# Side-chain changes in a nanobody against a bacterial HNH motif protein

The surface covered by the nanobody was formed by two separate stretches of the target chain, each part helix and part loop, with nonpolar side chains lying among acidic ones. The target was a bacterial HNH endonuclease signature motif containing protein, possibly a single domain of it.

Target sequence: MSKTYISVALRREVCERAKNRCEYCLIPDVATFAPHEIDHIIAEKHGGQTELENLALSCSLCNKHKGSDLASVDPETGKIAPLYHPRQDLWHEHFCLSGAEFVPLTPIGRVTIRLLRLNRPDRVEERQLLLQSGAIE

Starting nanobody (VHH) sequence: EVQLVESGGGLVQPGGSLRLSCAASGFKFVKYGNSWVRQAPGKGLEWIGRIIALGRTDYNPSLKSLVTISRDNSKNTLYLQMNSLRAEDTATYYCARSITPRIWSFDIWGQGTTVTVSS

Predicted complex (target, then binder):
Amino acid sequence: MSKTYISVALRREVCERAKNRCEYCLIPDVATFAPHEIDHIIAEKHGGQTELENLALSCSLCNKHKGSDLASVDPETGKIAPLYHPRQDLWHEHFCLSGAEFVPLTPIGRVTIRLLRLNRPDRVEERQLLLQSGAIE
Amino acid sequence: EVQLVESGGGLVQPGGSLRLSCAASGFKFVKYGNSWVRQAPGKGLEWIGRIIALGRTDYNPSLKSLVTISRDNSKNTLYLQMNSLRAEDTATYYCARSITPRIWSFDIWGQGTTVTVSS
């Protein structure tokens, strides 16, 4: 988390744009005890600016696992691929759901699922419960 | 119209139990965070606890052993079970909806239901 101040107005705009869902794993803010956080998609230490095009709403787990990383090694190809970028990439081009599990469609999808641990068993179980109850669609 | 309506308040003896209900209309409880809050006569608001959309609960530590919050999705109703009631539990009890998991960030409140604990 950056120490750079994020105004109430900017925070509100990021949350509204994200529809109060984590922009990596899609979990709604109201489905977690910890509030979702404003993530610098490109961390400030890598030159990322505090502006709408570099901000995303993230659950605490995605934020923690992502840290300041921009890329990771693709387990399928052995090459470096960038992490999913909520402002520059389209989620459905890189991921889809099979039941409650995320399925990667691209190298970006594969490195993002692995690094952010989107299919950790507890996360899949929570996603399953939310789908079954109608809390997410 | 979005609305919350509490019921089940009344007079109860010390040591007794009471279950309060909160019926929602115009929205589904399962899609939001929801809390119970109370206000004793002449005092400020006290947060009792909440249930998040995932169905897990969190409580004010001072009340944790006395209360249980639950939700019935088919009836779109939130419940507060209170046990071992004491005179200091006399209050108006409210249910409140939130669009965030933050305590005290409520956008919709009920009218309240009054509980009086007296011998």

All structures and outcomes here were predicted by a model, and none was tested by experiment. Residues were numbered sequentially along each chain, without an antibody numbering scheme. Each mutant was compared with the parent, meaning the best design up to that point, and every change fell in one of the binder's three recognition loops, CDR1, CDR2 or CDR3.

## 1. p.Ala53Phe

The change p.Ala53Phe, in CDR2, gave a mutant that underperformed the parent in silico. A methyl group had become a bulky aromatic ring. Neither the starting design nor the mutant could be placed reliably on the target, so no contact explained the result.

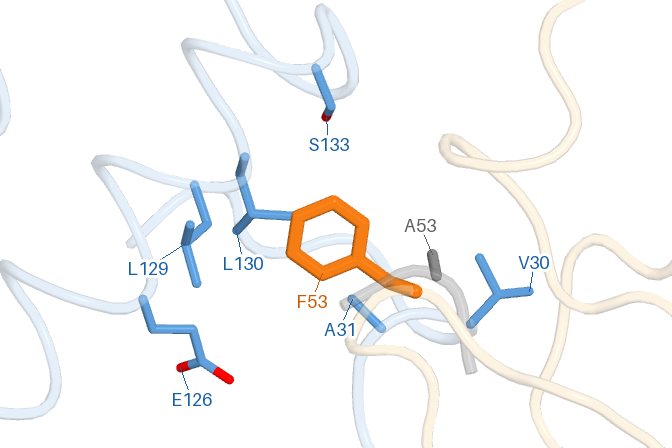
Close-up of p.Ala53Phe, with the old side chain in gray, the new one in orange, and target residues including Val30, Ala31 and Leu130 in blue. These views use one predicted model apiece and draw its polar contacts as dashes; a bond that most other predictions lack is treated as absent in the text.

## 2. p.Arg50Gly

With p.Arg50Gly in CDR2, the binder underperformed in silico. Glycine removed a long, positively charged side chain and allowed the backbone more freedom. Both binding modes were uncertain, leaving it open which effect mattered.

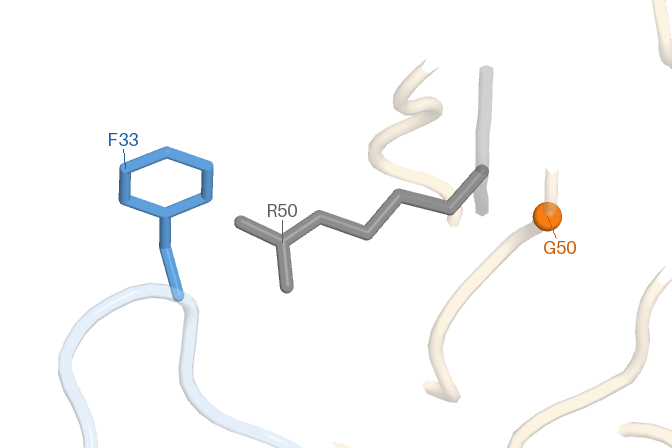
The change p.Arg50Gly, shown with target Phe33.

## 3. p.Leu54Asp

The CDR2 mutant p.Leu54Asp underperformed the parent in silico. It exchanged a hydrophobic side chain for a carboxylate, which is generally costly to bury, but neither structure was dependable enough to show such a cost.

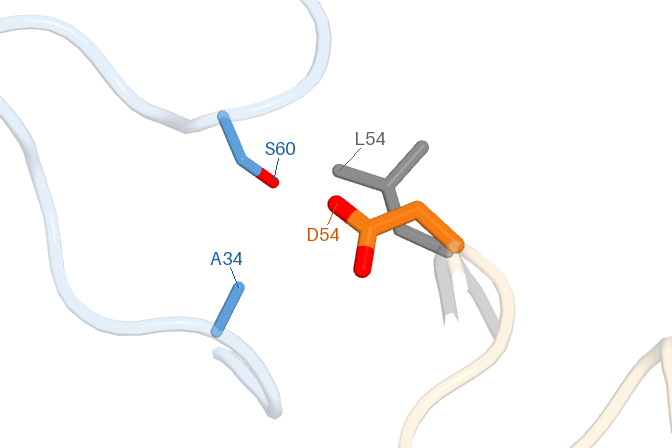
The change p.Leu54Asp with target Ala34 and Ser60, the parent superimposed on the mutant's pose.

## 4. p.Thr100Trp

In CDR3, p.Thr100Trp produced a mutant that underperformed in silico. A small hydroxyl-bearing residue gave way to a large indole. With the binder's position unresolved before and after, the cause remained unknown.

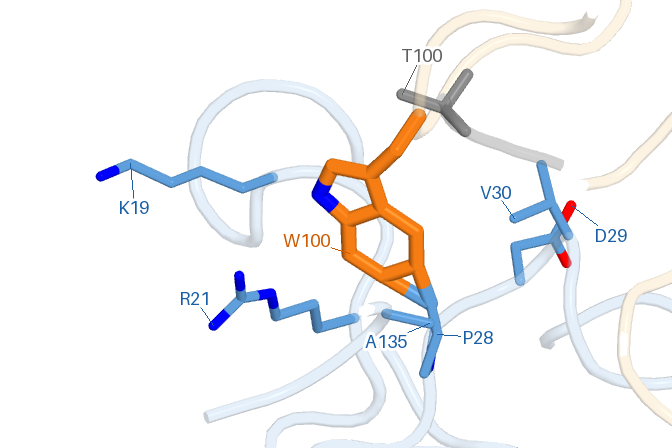
The change p.Thr100Trp with target residues including Pro28, Asp29 and Val30, the parent overlaid on the mutant's pose.

## 5. p.Arg50Trp/p.Ser98Phe/p.Pro101Met

The triple mutant p.Arg50Trp/p.Ser98Phe/p.Pro101Met underperformed the parent in silico. It put large hydrophobic residues at one CDR2 and two CDR3 positions. No trustworthy interface emerged, and the effects of the three changes could not be separated.

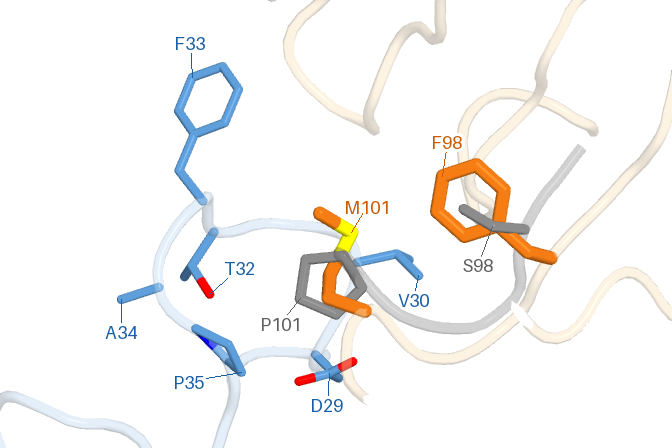
The changes p.Pro101Met and p.Ser98Phe, with target residues including Asp29, Phe33 and Pro35.

## 6. p.Asp58Arg

Reversing a CDR2 charge through p.Asp58Arg left the mutant underperforming in silico. Arginine was longer than aspartate as well as opposite in sign, but neither had a partner on the target that could be identified with confidence.

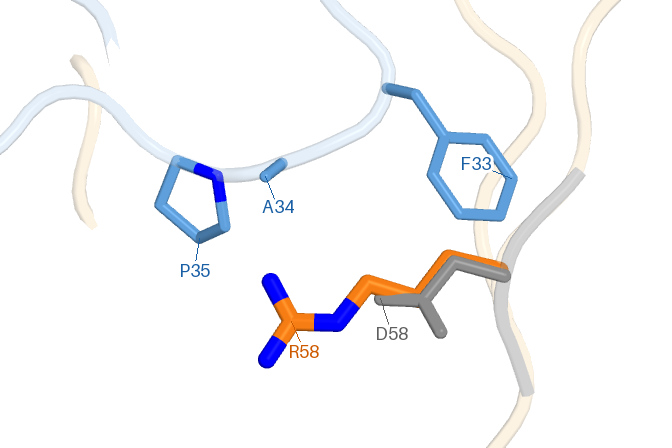
The change p.Asp58Arg with target Phe33, Ala34 and Pro35, the parent superimposed on the mutant's pose.

## 7. p.Ile52Val/p.Asp58Leu/p.Ile99Tyr

The combination p.Ile52Val/p.Asp58Leu/p.Ile99Tyr underperformed the parent in silico. It shortened one CDR2 side chain, removed the charge from another and added an aromatic ring to CDR3. The binder's orientation stayed uncertain and offered no explanation.

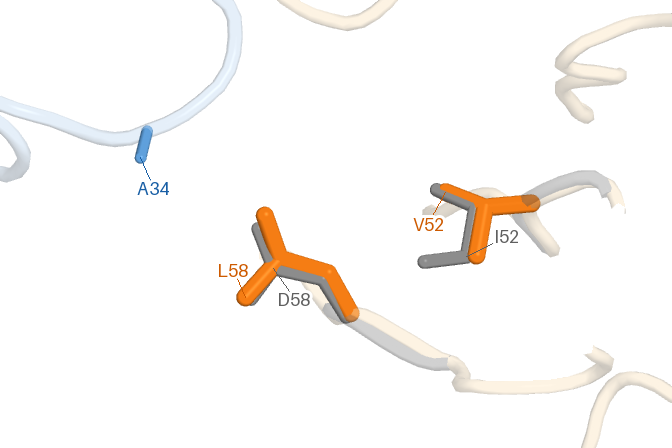
The changes p.Ile52Val and p.Asp58Leu with target Ala34, the parent overlaid on the mutant's pose.

## 8. p.Arg56Leu

Carrying p.Arg56Leu in CDR2, the mutant underperformed in silico. A flexible cation had become a shorter, nonpolar side chain, with no reliable contacts to interpret for either. The starting design was still the parent.

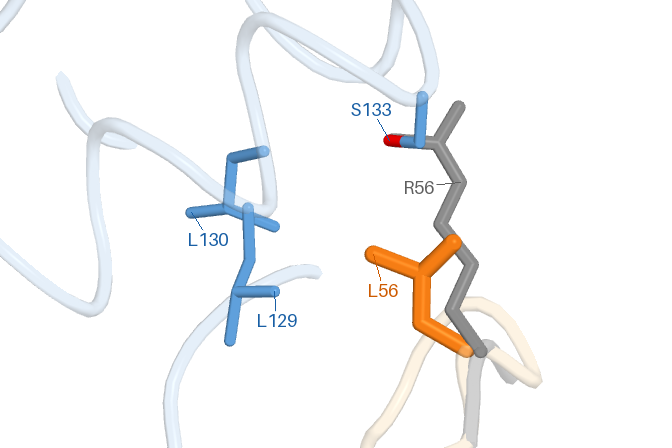
The change p.Arg56Leu with target Leu129, Leu130 and Ser133, the parent superimposed on the mutant's pose.

## 9. p.Gly33Ala

The CDR1 mutant p.Gly33Ala outperformed the parent in silico by a wide margin. The binder now took up a well-defined position, with the new methyl group of its Ala33 resting against target Val30. Alanine may have filled a small hydrophobic gap, and because it permits fewer backbone conformations than glycine, it may also have steadied the loop. This mutant became the parent.

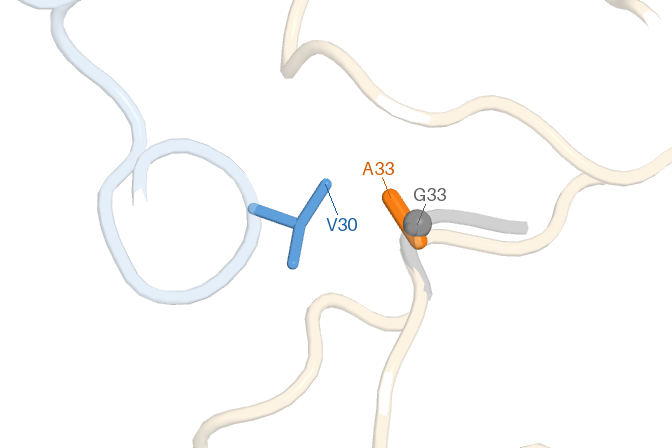
The change p.Gly33Ala, shown with target Val30.

## 10. p.Val30Ile

With p.Val30Ile in the binder's CDR1, the mutant greatly underperformed in silico. Binder Val30 had lain against target Ser133 and Ala135, where a helix gave way to a loop, whereas the mutant had no reliable placement. Isoleucine is similarly branched and just one carbon larger, which suggested that this site had little spare room.

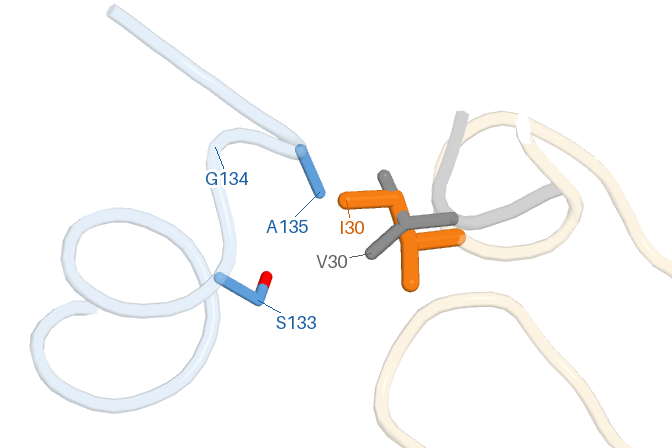
The binder change p.Val30Ile, shown with target Ser133, Gly134 and Ala135.

## 11. p.Tyr32Leu/p.Leu54Lys/p.Asp58Phe

The mutant p.Tyr32Leu/p.Leu54Lys/p.Asp58Phe, altered in CDR1 and CDR2, underperformed heavily in silico. In the parent, Tyr32 had only grazed target Val30, Leu54 had nestled against target Glu126, Leu129 and Leu130, and Asp58 had met target Phe33. The mutant lost this defined arrangement. A charged lysine beside two target leucines was a plausible cause, although either accompanying change could have contributed.

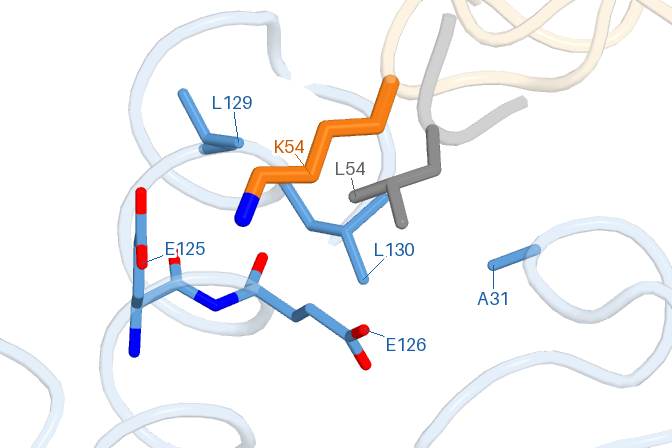
The change p.Leu54Lys with target residues including Glu126, Leu129 and Leu130, the mutant overlaid on the parent's pose.

## 12. p.Pro101Ala

After the CDR3 change p.Pro101Ala, the mutant far outperformed the parent in silico. Binder Pro101 had sat against target Asp29 and Pro35. Alanine kept both contacts and added a hydrogen bond from its backbone to target Asp29. Elsewhere, binder Arg50 gained a hydrogen bond to the backbone of target Phe33.

Proline has no amide hydrogen to donate, so its replacement probably freed a backbone donor, while alanine remained small enough to let the surfaces meet. The change was carried forward with p.Gly33Ala.

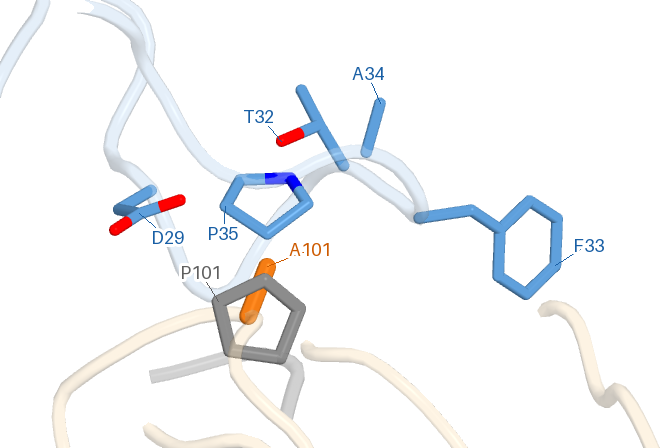
The change p.Pro101Ala, with target residues including Asp29, Phe33 and Pro35.

## 13. p.Phe29Ile

The CDR1 mutant p.Phe29Ile roughly matched the parent in silico. Neither phenylalanine nor isoleucine made a persistent contact with the target, consistent with a position outside the interface. Binder Lys31 gained a contact with target Ala135, to no evident advantage, and the parent was retained.

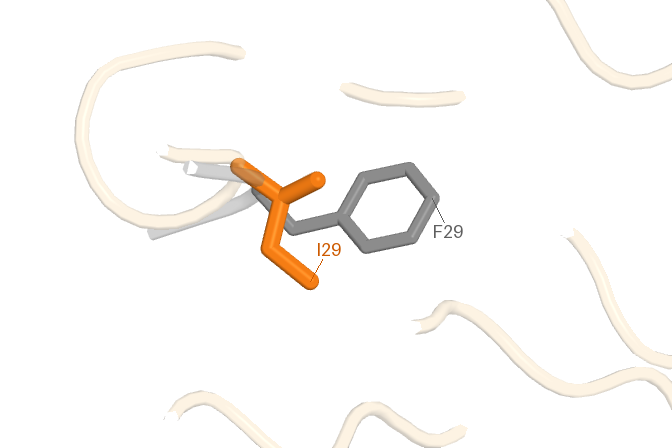
The change p.Phe29Ile, with no target residue near enough to be drawn.

## 14. p.Arg50Lys

The change p.Arg50Lys, in CDR2, caused the mutant to underperform severely in silico. Binder Arg50 had both leaned on target Phe33 and hydrogen-bonded to its backbone, and with lysine the binding mode became uncertain. Since the charge was preserved, the reach and flat, hydrogen-bonding guanidinium group of arginine were probably what suited this site.

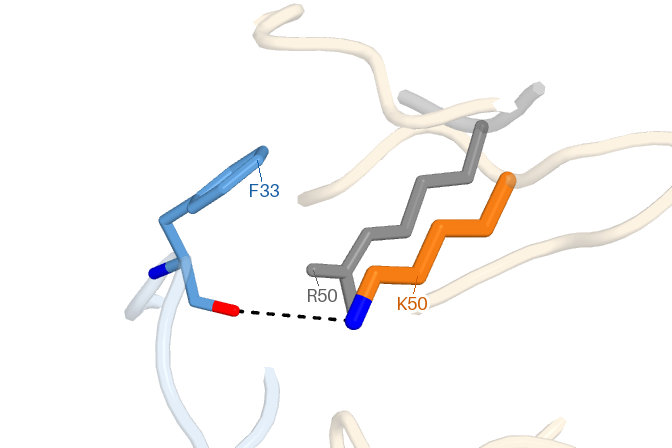
The change p.Arg50Lys, shown with target Phe33.

## 15. p.Phe29Ile/p.Arg56Leu/p.Ser105Asp

With one change in each CDR, p.Phe29Ile/p.Arg56Leu/p.Ser105Asp outperformed the parent in silico. Binder Arg56 had contacted target Phe33 and formed a salt bridge with target Glu126, while Leu56 kept only the contact with Phe33, a suitable partner for a nonpolar side chain. Binder positions 29 and 105 had no lasting target contact before or after, and binder Lys31 again reached target Ala135.

These contacts did not clearly explain the gain. Alone, p.Phe29Ile had been neutral in this parent and p.Arg56Leu unfavorable in the starting design, and p.Ser105Asp was never isolated. All three were carried forward, with none individually credited.

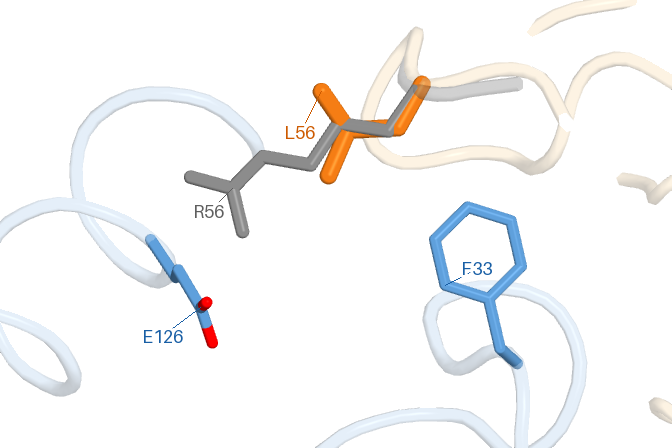
The change p.Arg56Leu, shown with target Phe33 and Glu126.

## 16. p.Leu54Trp/p.Ile99Leu/p.Thr100His

The CDR2 and CDR3 mutant p.Leu54Trp/p.Ile99Leu/p.Thr100His underperformed in silico by a large margin. Binder Leu54 had rested on the target helix at Glu126, Leu129 and Leu130. Binder Ile99 and Thr100 had merely brushed target Asn20 and Val30, with Thr100 also skimming target Asp29. The mutant could not be positioned reliably. Tryptophan may have been too bulky for the helical patch, though the CDR3 changes might also have disturbed their loop.

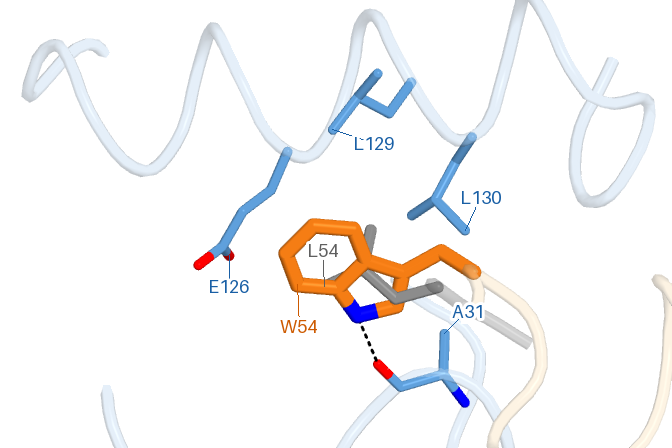
The change p.Leu54Trp, shown with target Ala31, Glu126, Leu129 and Leu130.

## 17. p.Tyr32Glu/p.Ile52Leu/p.Ala53Ile

Combining p.Tyr32Glu/p.Ile52Leu/p.Ala53Ile across CDR1 and CDR2 gave a mutant that greatly underperformed in silico. Binder Glu32 lacked the tyrosine's faint contact with target Val30, and binder Leu52 held on to target Thr32 and Phe33 but lost Ala31. Binder Ile53 preserved the alanine's contacts, including a backbone hydrogen bond with target Val30, and extended to target Pro28 and Leu130.

Elsewhere, binder Thr100 settled against target Asp29, but binder Val30 left target Ser133 and Ala135, and binder Lys31 lost its salt bridge to target Glu137. The new contacts apparently did not offset the loosening of CDR1, which could not be traced to any one change.

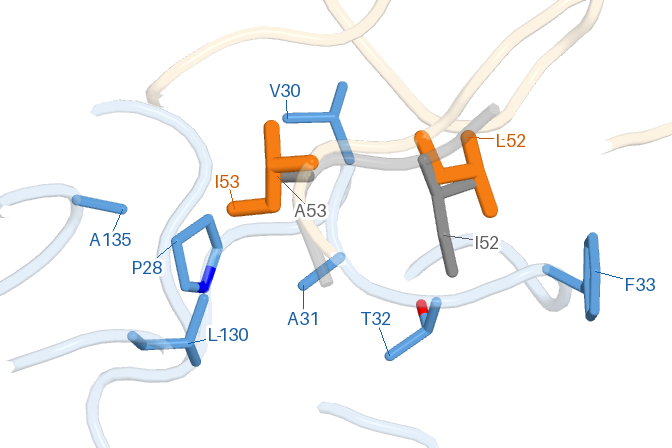
The changes p.Ala53Ile and p.Ile52Leu, with target residues including Pro28, Val30, Ala31, Phe33 and Leu130.

## 18. p.Ala101Phe

In CDR3, p.Ala101Phe yielded a mutant that underperformed the parent sharply in silico. Phenylalanine kept the backbone hydrogen bond to target Asp29, but its packing shifted from target Asp29 and Pro35 to Phe33, Ala34 and Pro35. Binder Arg50 lost its hydrogen bond to target Phe33, and binder Arg102 parted from target Pro35. The ring probably displaced neighboring interactions, suggesting that a backbone donor was not sufficient here without a small side chain.

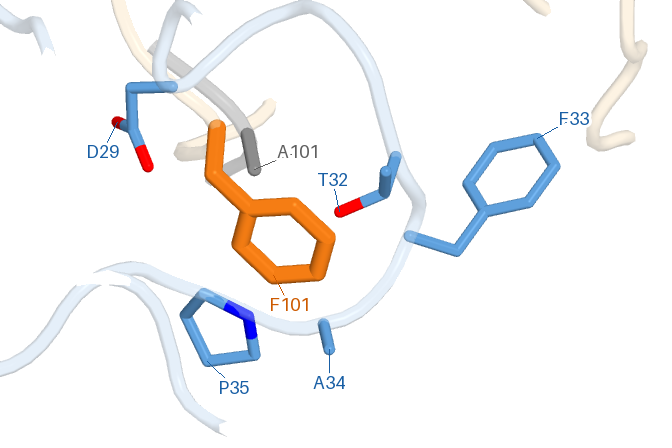
The change p.Ala101Phe, with target residues including Asp29, Phe33, Ala34 and Pro35.

## The resulting design and what the target favored

The best design overall was mutant 15, which far outperformed the starting design in silico and had a confidently predicted interface. It carried p.Phe29Ile/p.Gly33Ala/p.Arg56Leu/p.Pro101Ala/p.Ser105Asp.

Final sequence: EVQLVESGGGLVQPGGSLRLSCAASGFKIVKYANSWVRQAPGKGLEWIGRIIALGLTDYNPSLKSLVTISRDNSKNTLYLQMNSLRAEDTATYYCARSITARIWDFDIWGQGTTVTVSS

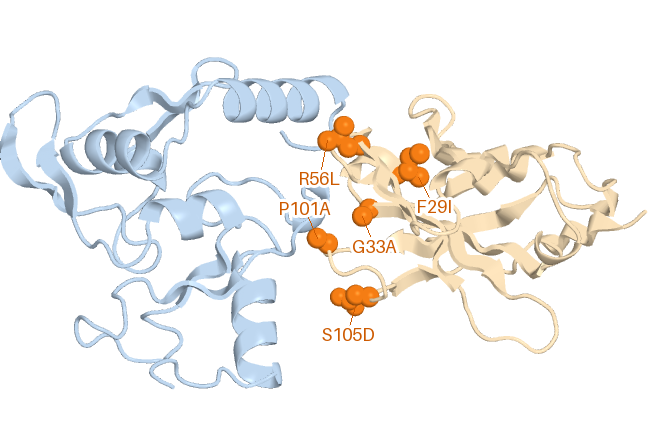
The whole final complex, with the target in pale blue, the binder in pale orange and the side chains that differ from the start as orange spheres.

The predictions favored a close fit around target residues Asp29 to Pro35, with small side chains at the tightest points. Alanine suited binder position 33, against target Val30, and position 101, whose backbone bonded to target Asp29. Binder Ala53 supplied a further backbone hydrogen bond, to target Val30. Target Phe33 was surrounded by binder Arg50, Ile52, Leu56 and Asp58, and arginine was preferred at position 50 even over lysine.

Around this center, the modelled interface used medium-sized aliphatic side chains, with binder Leu54 on the target helix and binder Val30 against target Ser133 and Ala135. Binder Lys31 paired with target Glu137, and binder Arg102 rested on target Pro35.

The predictions disfavored glycine at binder position 33, proline or phenylalanine at 101, the replacements tried for Arg50, and extra bulk at 30. They also argued against larger residues at 53 and charged or very large ones at 54, although that evidence came from combined changes or uncertain structures. Overall, they favored compact side chains that left the backbone hydrogen bonds and neighboring contacts intact.